A lone arginine stands on a strand at the edge of this site, beside loops rich in glycine, threonine and proline. The target is a cupin type-2 domain-containing protein from Pseudomonadota, and the binder is a nanobody, numbered sequentially along its chain. Every structure and binding outcome here was computed, and nothing was measured.

Target: MPFFKLDEIPGAVVAPGHSTAYGPTITGDELEIGWYTEPKGTGAKAHHHKSEQMMLVVSGRLRMRIADETREIGPGEVALILSDQEHEQIALEEGTRFVSFKTSTGQVPDGE

Starting nanobody: QVQLVESGGGLVQSGDSLRLSCTASGRTIEYMTLGWYRQAPGKRRELVADINPIGITNYADSVKGRFTISRDNTKDTVYLQMNSLKPEDTAVYYCNAYSFEASEDYWGKGTQVTVSS

Modelled complex:
């Protein structure tokens, strides 16, 4: 069945060990979508991966560093993270939620 | 800046328990990932356990089922309960705190745990 309700999918911590983001993920053959909450004052440690990623903030506010650039992004704003770009983030507000899109490379391990 | 002070190490016998404590000063630890690492002579420092700001824990395979990490944010303290200790657990144990805000790790000076057979 190709139709999903994200609020009905059980969530999990996305990358235990370096991230506090949690929520459901749907993985297709080429693409992955995540619907994540980031608790205020927490985020993801600096890391990199082969998968290209876009992050769309839906509510709240993230501070993102991608390579040498740091920006705060809020609702309706997007961060593009190219393959192997180092990035890190922190949620600045309670209720920070974002959609994460990644290429679903399956066989390429997430970064170190 | 955060200062971390470990306590509770010592010399014990195989099968004994110890509880390590680490208290932070300078900043509240509420939004930090807290952890315990250990280093035995001639070996590299390895993760023993960590606990993130929302309470999710992670353990090295060698300590699962024997060690428990916990945190008390009201006391700015992280604990490591170590049960069923083995001689292989002998090491200096280091407290770690990671700040997402500063993108920095802070380290304690370590406390020695020695388990005799």
């Amino acid at each position: 069945m190709p139709f999903f309700k994200l609020d009905e999918i059980p969530g999990a911590v996305v990358a235990p060990g370096h991230s506090t983001a949690y929520g459901p993920t749907i993985t297709g053959d080429e693409l992955e979508i995540g619907w994540y909450t980031e608790p205020k004052g927490t985020g993801a440690k600096a890391h990199h991966h082969k998968s290209e990623q876009m992050m769309l903030v839906v509510s709240g506010r993230l501070r993102m560093r991608i390579a040498d650039e740091t920006r705060e992004i809020g609702p309706g704003e997007v961060a593009l993270i190219l393959s192997d770009q180092e990035h890190e983030q922190i949620a600045l507000e309670e209720g920070t939620r974002f959609v994460s899109f990644k290429t679903s490379t399956g066989q390429v391990p997430d970064g170190e | 800046q955060v200062q971390l002070v470990e306590s509770g190490g010592g010399l014990v016998q195989s099968g004994d328990s110890l509880r390590l404590s680490c208290t932070a000063s300078g900043r509240t630890i509420e939004y930090m990932t807290l952890g315990w690492y250990r280093q035995a002579p001639g070996k590299r420092r390895e993760l023993v356990a960590d606990i993130n700001p929302i309470g999710i824990t992670n353990y090295a395979d060698s300590v699962k089922g024997r060690f428990t990490i916990s945190r008390d944010n009201t006391k700015d303290t992280v604990y490591l309960q170590m049960n069923s200790l083995k001689p292989e657990d002998t090491a200096v144990y280091y407290c770690n705190a990671y700040s997402f805000e500063a993108s920095e790790d802070y380290w304690g000076k370590g406390t020695q745990v020695t388990v005799s057979s």

Initially, the binder's CDR1 Tyr31 lay on target Lys40, Gly41 and Thr42, CDR2 rested on the loops, and CDR3 reached the strands, where binder Ser103 hydrogen-bonded to target Glu88.

## Round 1

The first swaps were p.Asn52Pro, p.Ile54Val and p.Asn58Val in CDR2. Asn52 had touched target Thr20, Ile54 target Pro39, and Asn58 nothing consistently. With these made, predicted affinity climbed sharply, giving a new working design.

The pose shifted. Pro52 only grazed the target, Val54 kept Pro39, and Val58 met target Val13 and Pro16. Binder Leu47, Ile56 and Phe100 gained target Pro16, Tyr22 and Lys45 respectively, while binder Tyr31 left target Lys40 and Gly41. Better nonpolar coverage probably helped, though no swap can be credited alone.

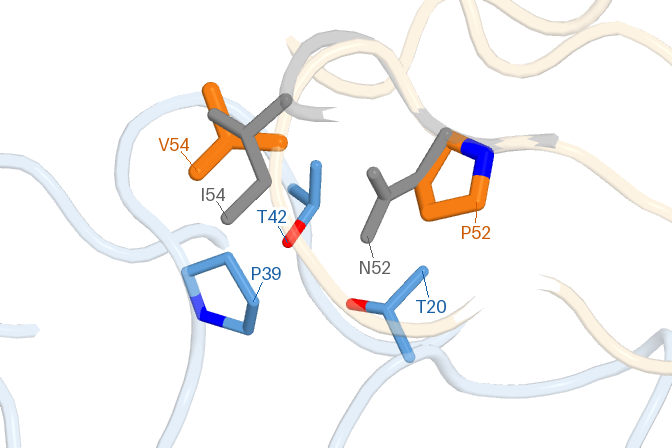
Swaps p.Ile54Val and p.Asn52Pro near target Thr20, Pro39 and Thr42, with the old binder overlaid on the new pose (old side chains gray, new orange, target blue). Only one of the repeated predictions is pictured each time, with dashes for its possible hydrogen bonds; the discussion ignores those that don't recur across predictions.

## Round 2

Next came p.Ile56Met, where CDR2's isoleucine sat against target Val13 and Tyr22. The verdict was greatly reduced predicted binding. No reliable pose emerged; perhaps flexible methionine fitted this patch less well than a compact, branched side chain.

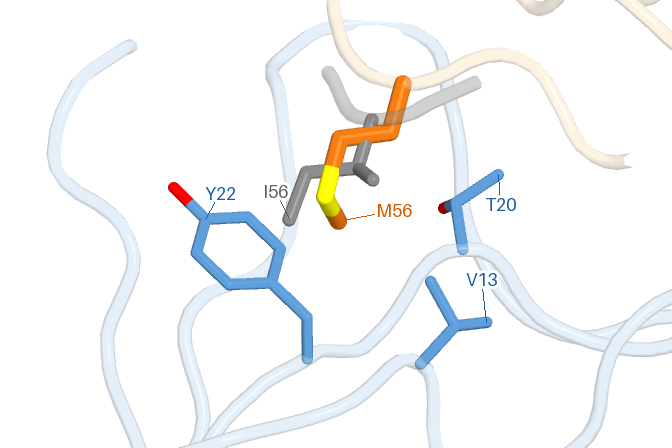
Swap p.Ile56Met near target Val13, Thr20 and Tyr22.

## Round 3

In CDR3, p.Tyr98Leu replaced a ring resting on target Lys45. It yielded a much looser binder in the model. Leucine still touched Lys45, so the contacts leave this unexplained, although an aromatic face may suit lysine's long, charged side chain better.

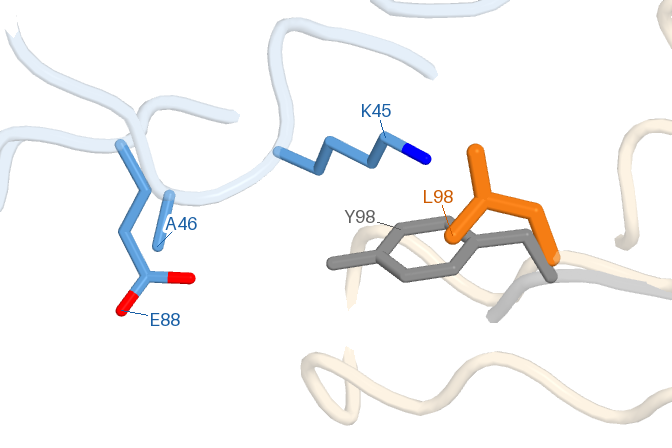
Swap p.Tyr98Leu near target Lys45, Ala46 and Glu88.

## Round 4

This round combined p.Ile56Leu, p.Tyr98Arg and p.Phe100Ile. Ile56 had covered target Val13 and Tyr22, and Tyr98 target Lys45. CDR3's Phe100 had spanned target Thr20, Ile90 and the loop from Thr42 to Lys45. Together the swaps severely reduced predicted binding, leaving no dependable pose. Arginine beside lysine may have added repulsion to lost packing.

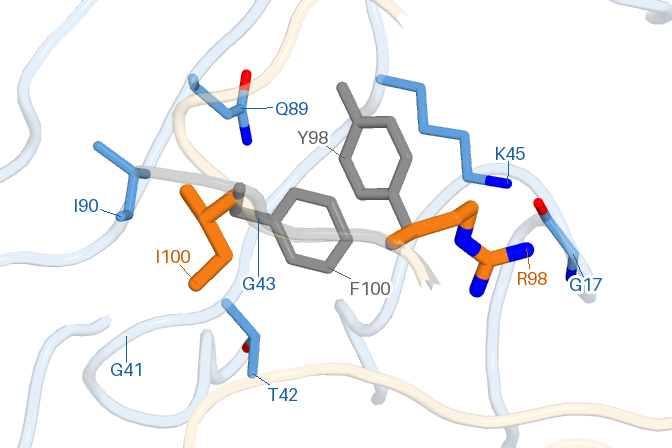
Swaps p.Phe100Ile and p.Tyr98Arg overlaid on the earlier pose, near target Thr42, Lys45 and Ile90.

## Round 5

Swaps p.Phe100Leu and p.Glu101Val altered the ring on the target's Thr42 loop and its neighbor, whose backbone hydrogen-bonded to target Arg63. With both made, predicted affinity fell steeply. The model could not place the binder convincingly, so the cause stayed uncertain.

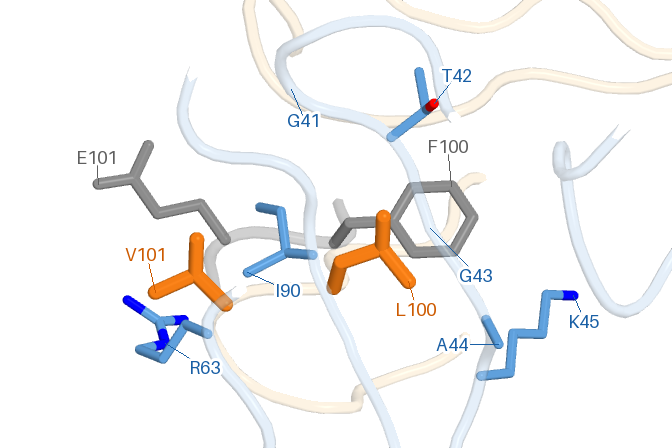
Swaps p.Phe100Leu and p.Glu101Val near target Thr42, Arg63 and Ile90.

## Round 6

Here p.Ile56Lys and p.Phe100Gly replaced the side chains on target Val13 and Tyr22 and on the Thr42 loop. The computed verdict was far weaker binding, with no settled pose. Plausibly, lysine put charge on a nonpolar patch while glycine left a gap.

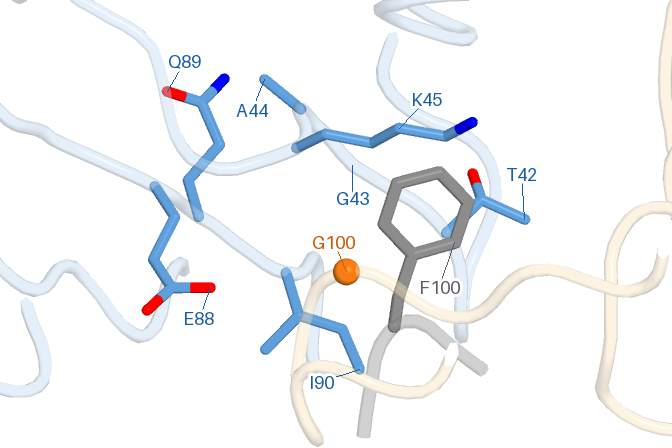
Swap p.Phe100Gly overlaid on the earlier pose, near target Thr42, Gly43 and Ile90.

## Round 7

The same positions, facing target Val13, Tyr22 and the Thr42 loop, received p.Ile56Met and p.Phe100Val. This yielded a far looser predicted binder without a trustworthy pose. Methionine alone had done likewise, so valine's share was unclear.

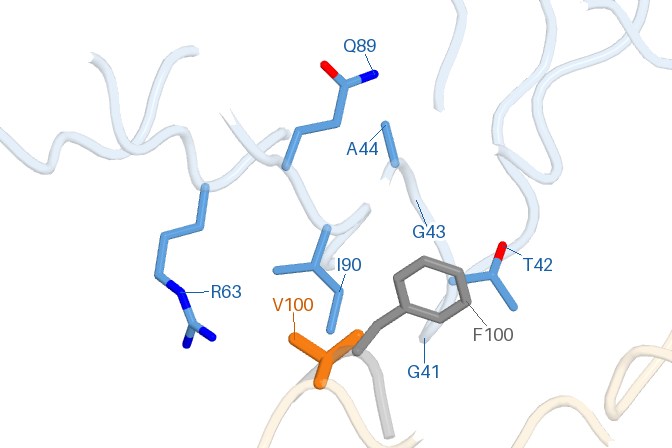
Swap p.Phe100Val overlaid on the earlier pose, near target Thr42, Ala44 and Ile90.

## Round 8

Swaps p.Gly55Thr and p.Phe100Trp enlarged a CDR2 glycine grazing target Pro39 and the ring on the target's Thr42 loop. They cut modelled binding heavily, and no credible pose remained. Tryptophan may have been too bulky, or threonine may have strained CDR2.

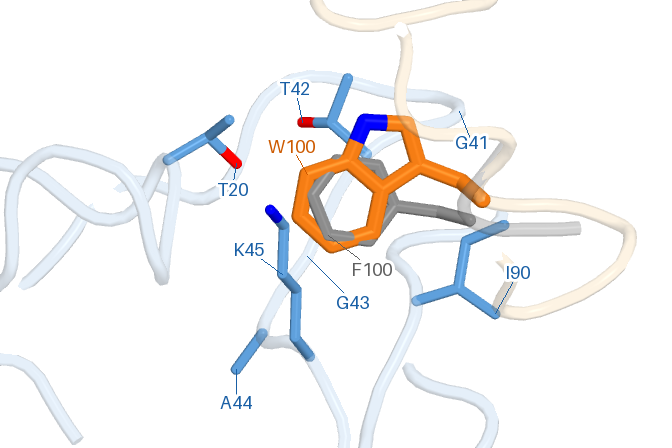
Swap p.Phe100Trp near target Thr20, Thr42 and Ile90.

## Round 9

In CDR1, p.Thr28Ser trimmed a residue with no regular target contact. With it, predicted affinity dropped. Serine made no contact either, and binder Tyr31 regained target Gly41, but binder Leu47, Ile56 and Val58 lost target Pro16, Tyr22 and Val13 respectively. The effect was presumably indirect.

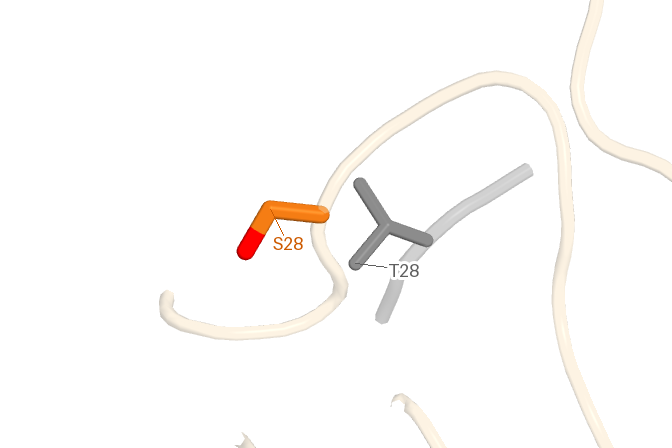
Swap p.Thr28Ser, with no target residue close enough to draw.

## Round 10

In CDR3, p.Ser99Asp changed another residue lacking persistent target contact. The verdict was improved predicted binding, and it joined the working design. Asp99 stayed off the target, but binder Glu101 gained a salt bridge to target Arg63 and contact with Ile90. Aspartate may have adjusted the loop's shape.

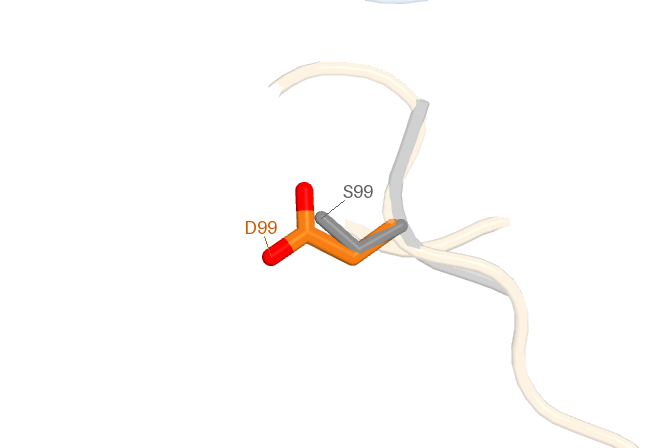
Swap p.Ser99Asp, with no target residue close enough to draw.

## Round 11

Next were p.Thr33Ile and p.Pro53Ala. CDR1's Thr33 had brushed target Thr20 and Thr42, while CDR2's Pro53 pressed on Thr42. The pair yielded a much looser binder in the prediction. Ile33 merely skimmed Thr20 and Ala53 lost contact. Losing proline's packing and rigidity could explain it, though neither swap was tried alone.

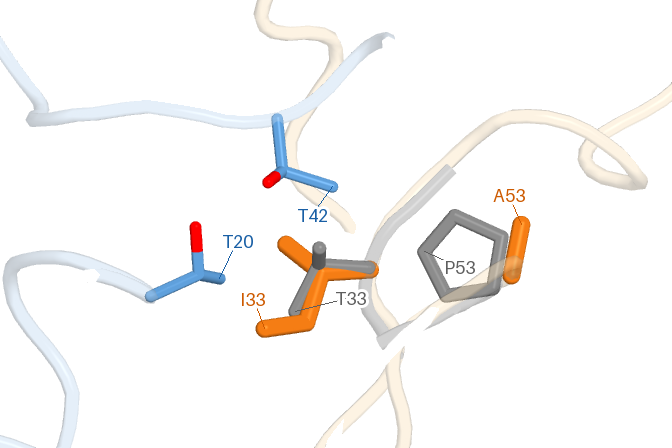
Swaps p.Thr33Ile and p.Pro53Ala near target Thr20 and Thr42.

## Round 12

Swaps p.Pro53Phe, p.Gly55Tyr and p.Phe100Asn replaced residues lying on target Thr42, just reaching Pro39, and spanning the Thr42 loop, respectively. They strongly reduced computed binding, with no clear pose. Crowding in CDR2 and a small polar replacement for the ring were both plausible causes.

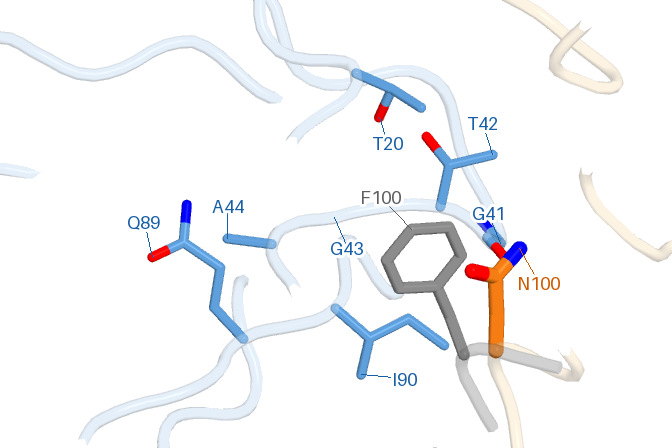
Swap p.Phe100Asn overlaid on the earlier pose, near target Thr20, Thr42 and Ile90.

## Round 13

Swaps p.Val54Leu and p.Tyr98Phe altered the contacts with target Pro39 and Lys45. With these, predicted affinity was roughly preserved, and the working design stood. Leu54 lightly touched target Pro39, Lys40, Thr42 and Glu94, while Phe98 kept Lys45. Alongside round 3, this suggested that the ring mattered more than its hydroxyl.

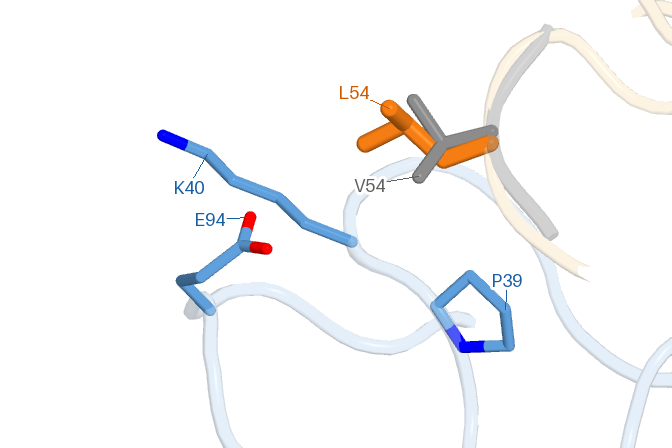
Swap p.Val54Leu near target Pro39, Lys40 and Glu94.

## Round 14

Now p.Phe100Ile was tried alone, replacing the ring across target Thr20, Ile90 and the Thr42 loop. The verdict was reduced predicted binding. Isoleucine kept target Thr42, Gly43 and Ile90 but missed Thr20, Ala44 and Lys45. Binder Glu101 lost its backbone hydrogen bond to target Arg63, and a new salt bridge from binder Asp105 to target Lys45 apparently did not compensate.

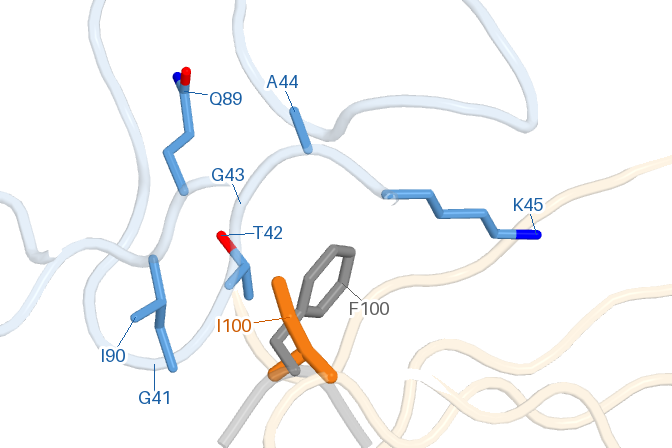
Swap p.Phe100Ile near target Thr42, Gly43 and Ile90.

## Round 15

Then p.Phe100Leu alone replaced that same ring on the target's Thr42 loop. It yielded a far looser modelled binder. Leucine kept and lost the same contacts as isoleucine, and the backbone bond to target Arg63 again vanished, although binder Asp50 and Pro52 engaged target Gly17 and Thr20. Both aliphatic replacements probably covered too little surface; why leucine fared worse was unclear.

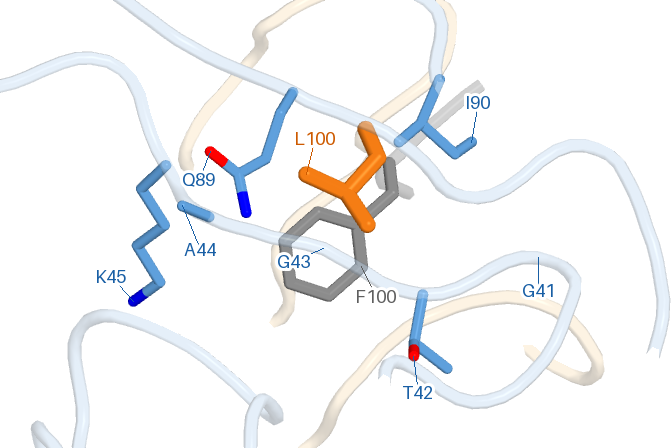
Swap p.Phe100Leu near target Thr42, Gly43 and Ile90.

## Round 16

Swaps p.Thr33Leu and p.Asn96Thr changed two marginal contacts, Thr33 with target Thr20 and Thr42, and CDR3's Asn96 with target Lys45. Together they boosted predicted binding and entered the working design. Leu33 settled on Thr20, and Thr96 made no lasting contact. Binder Asp50 hydrogen-bonded to target Gly17's backbone, while binder Phe100 left Lys45. Leucine's longer reach may have helped, but its effect was not isolated.

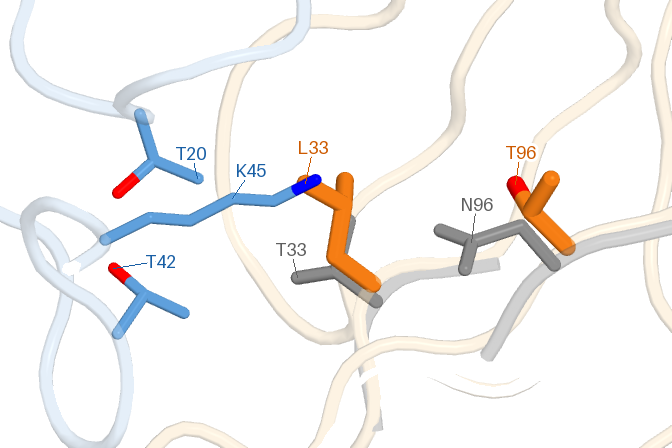
Swaps p.Thr33Leu and p.Asn96Thr near target Thr20, Thr42 and Lys45.

## Round 17

Swap p.Glu101Pro removed the glutamate salt-bridged to target Arg63. With it, predicted affinity held about level, and the working design kept glutamate. Proline hydrogen-bonded to Arg63 through its backbone and leaned on target Ile90, which probably offset the lost charge pair.

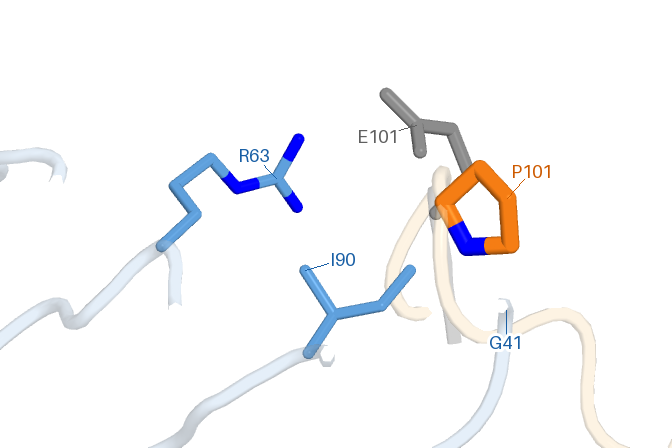
Swap p.Glu101Pro near target Gly41, Arg63 and Ile90.

The best design overall came from round 16, with a confidently modelled interface and far better predicted binding than the start. It carried p.Thr33Leu, p.Asn52Pro, p.Ile54Val, p.Asn58Val, p.Asn96Thr and p.Ser99Asp.

Final nanobody: QVQLVESGGGLVQSGDSLRLSCTASGRTIEYMLLGWYRQAPGKRRELVADIPPVGITVYADSVKGRFTISRDNTKDTVYLQMNSLKPEDTAVYYCTAYDFEASEDYWGKGTQVTVSS

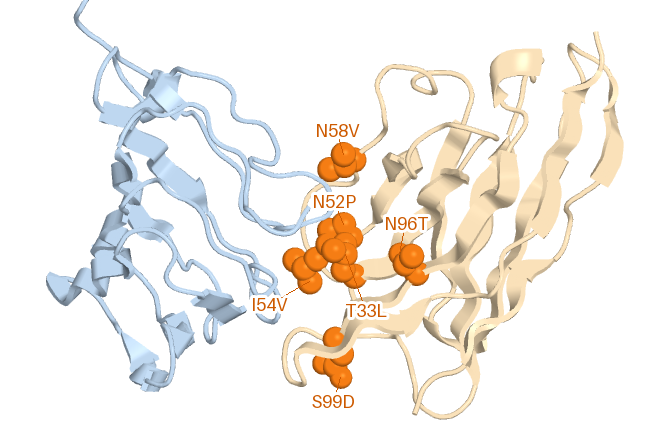
The whole final complex, target pale blue and binder pale orange, with side chains changed from the start as orange spheres.

For this target, the predictions favored phenylalanine at binder position 100, spanning target Thr20, Ile90 and the Thr42 loop, and an aromatic ring at 98 against target Lys45. They favored nonpolar binder residues over the target's loops: Ile56 on Val13 and Tyr22, Val58 and framework Leu47 around Pro16, Pro53 on Thr42, Val54 on Pro39, and Leu33 on Thr20.

The favored design also hydrogen-bonded binder Asp50 to target Gly17 and binder Ser103 to target Glu88. Target Arg63 accepted either a salt bridge or a backbone bond from binder position 101. Away from the contacts, the predictions preferred Asp99 and Thr28 to serine. They argued against aliphatic replacements at 98 or 100 and methionine at 56, and, less certainly because those swaps came in combinations, against replacing Pro53 or enlarging Gly55.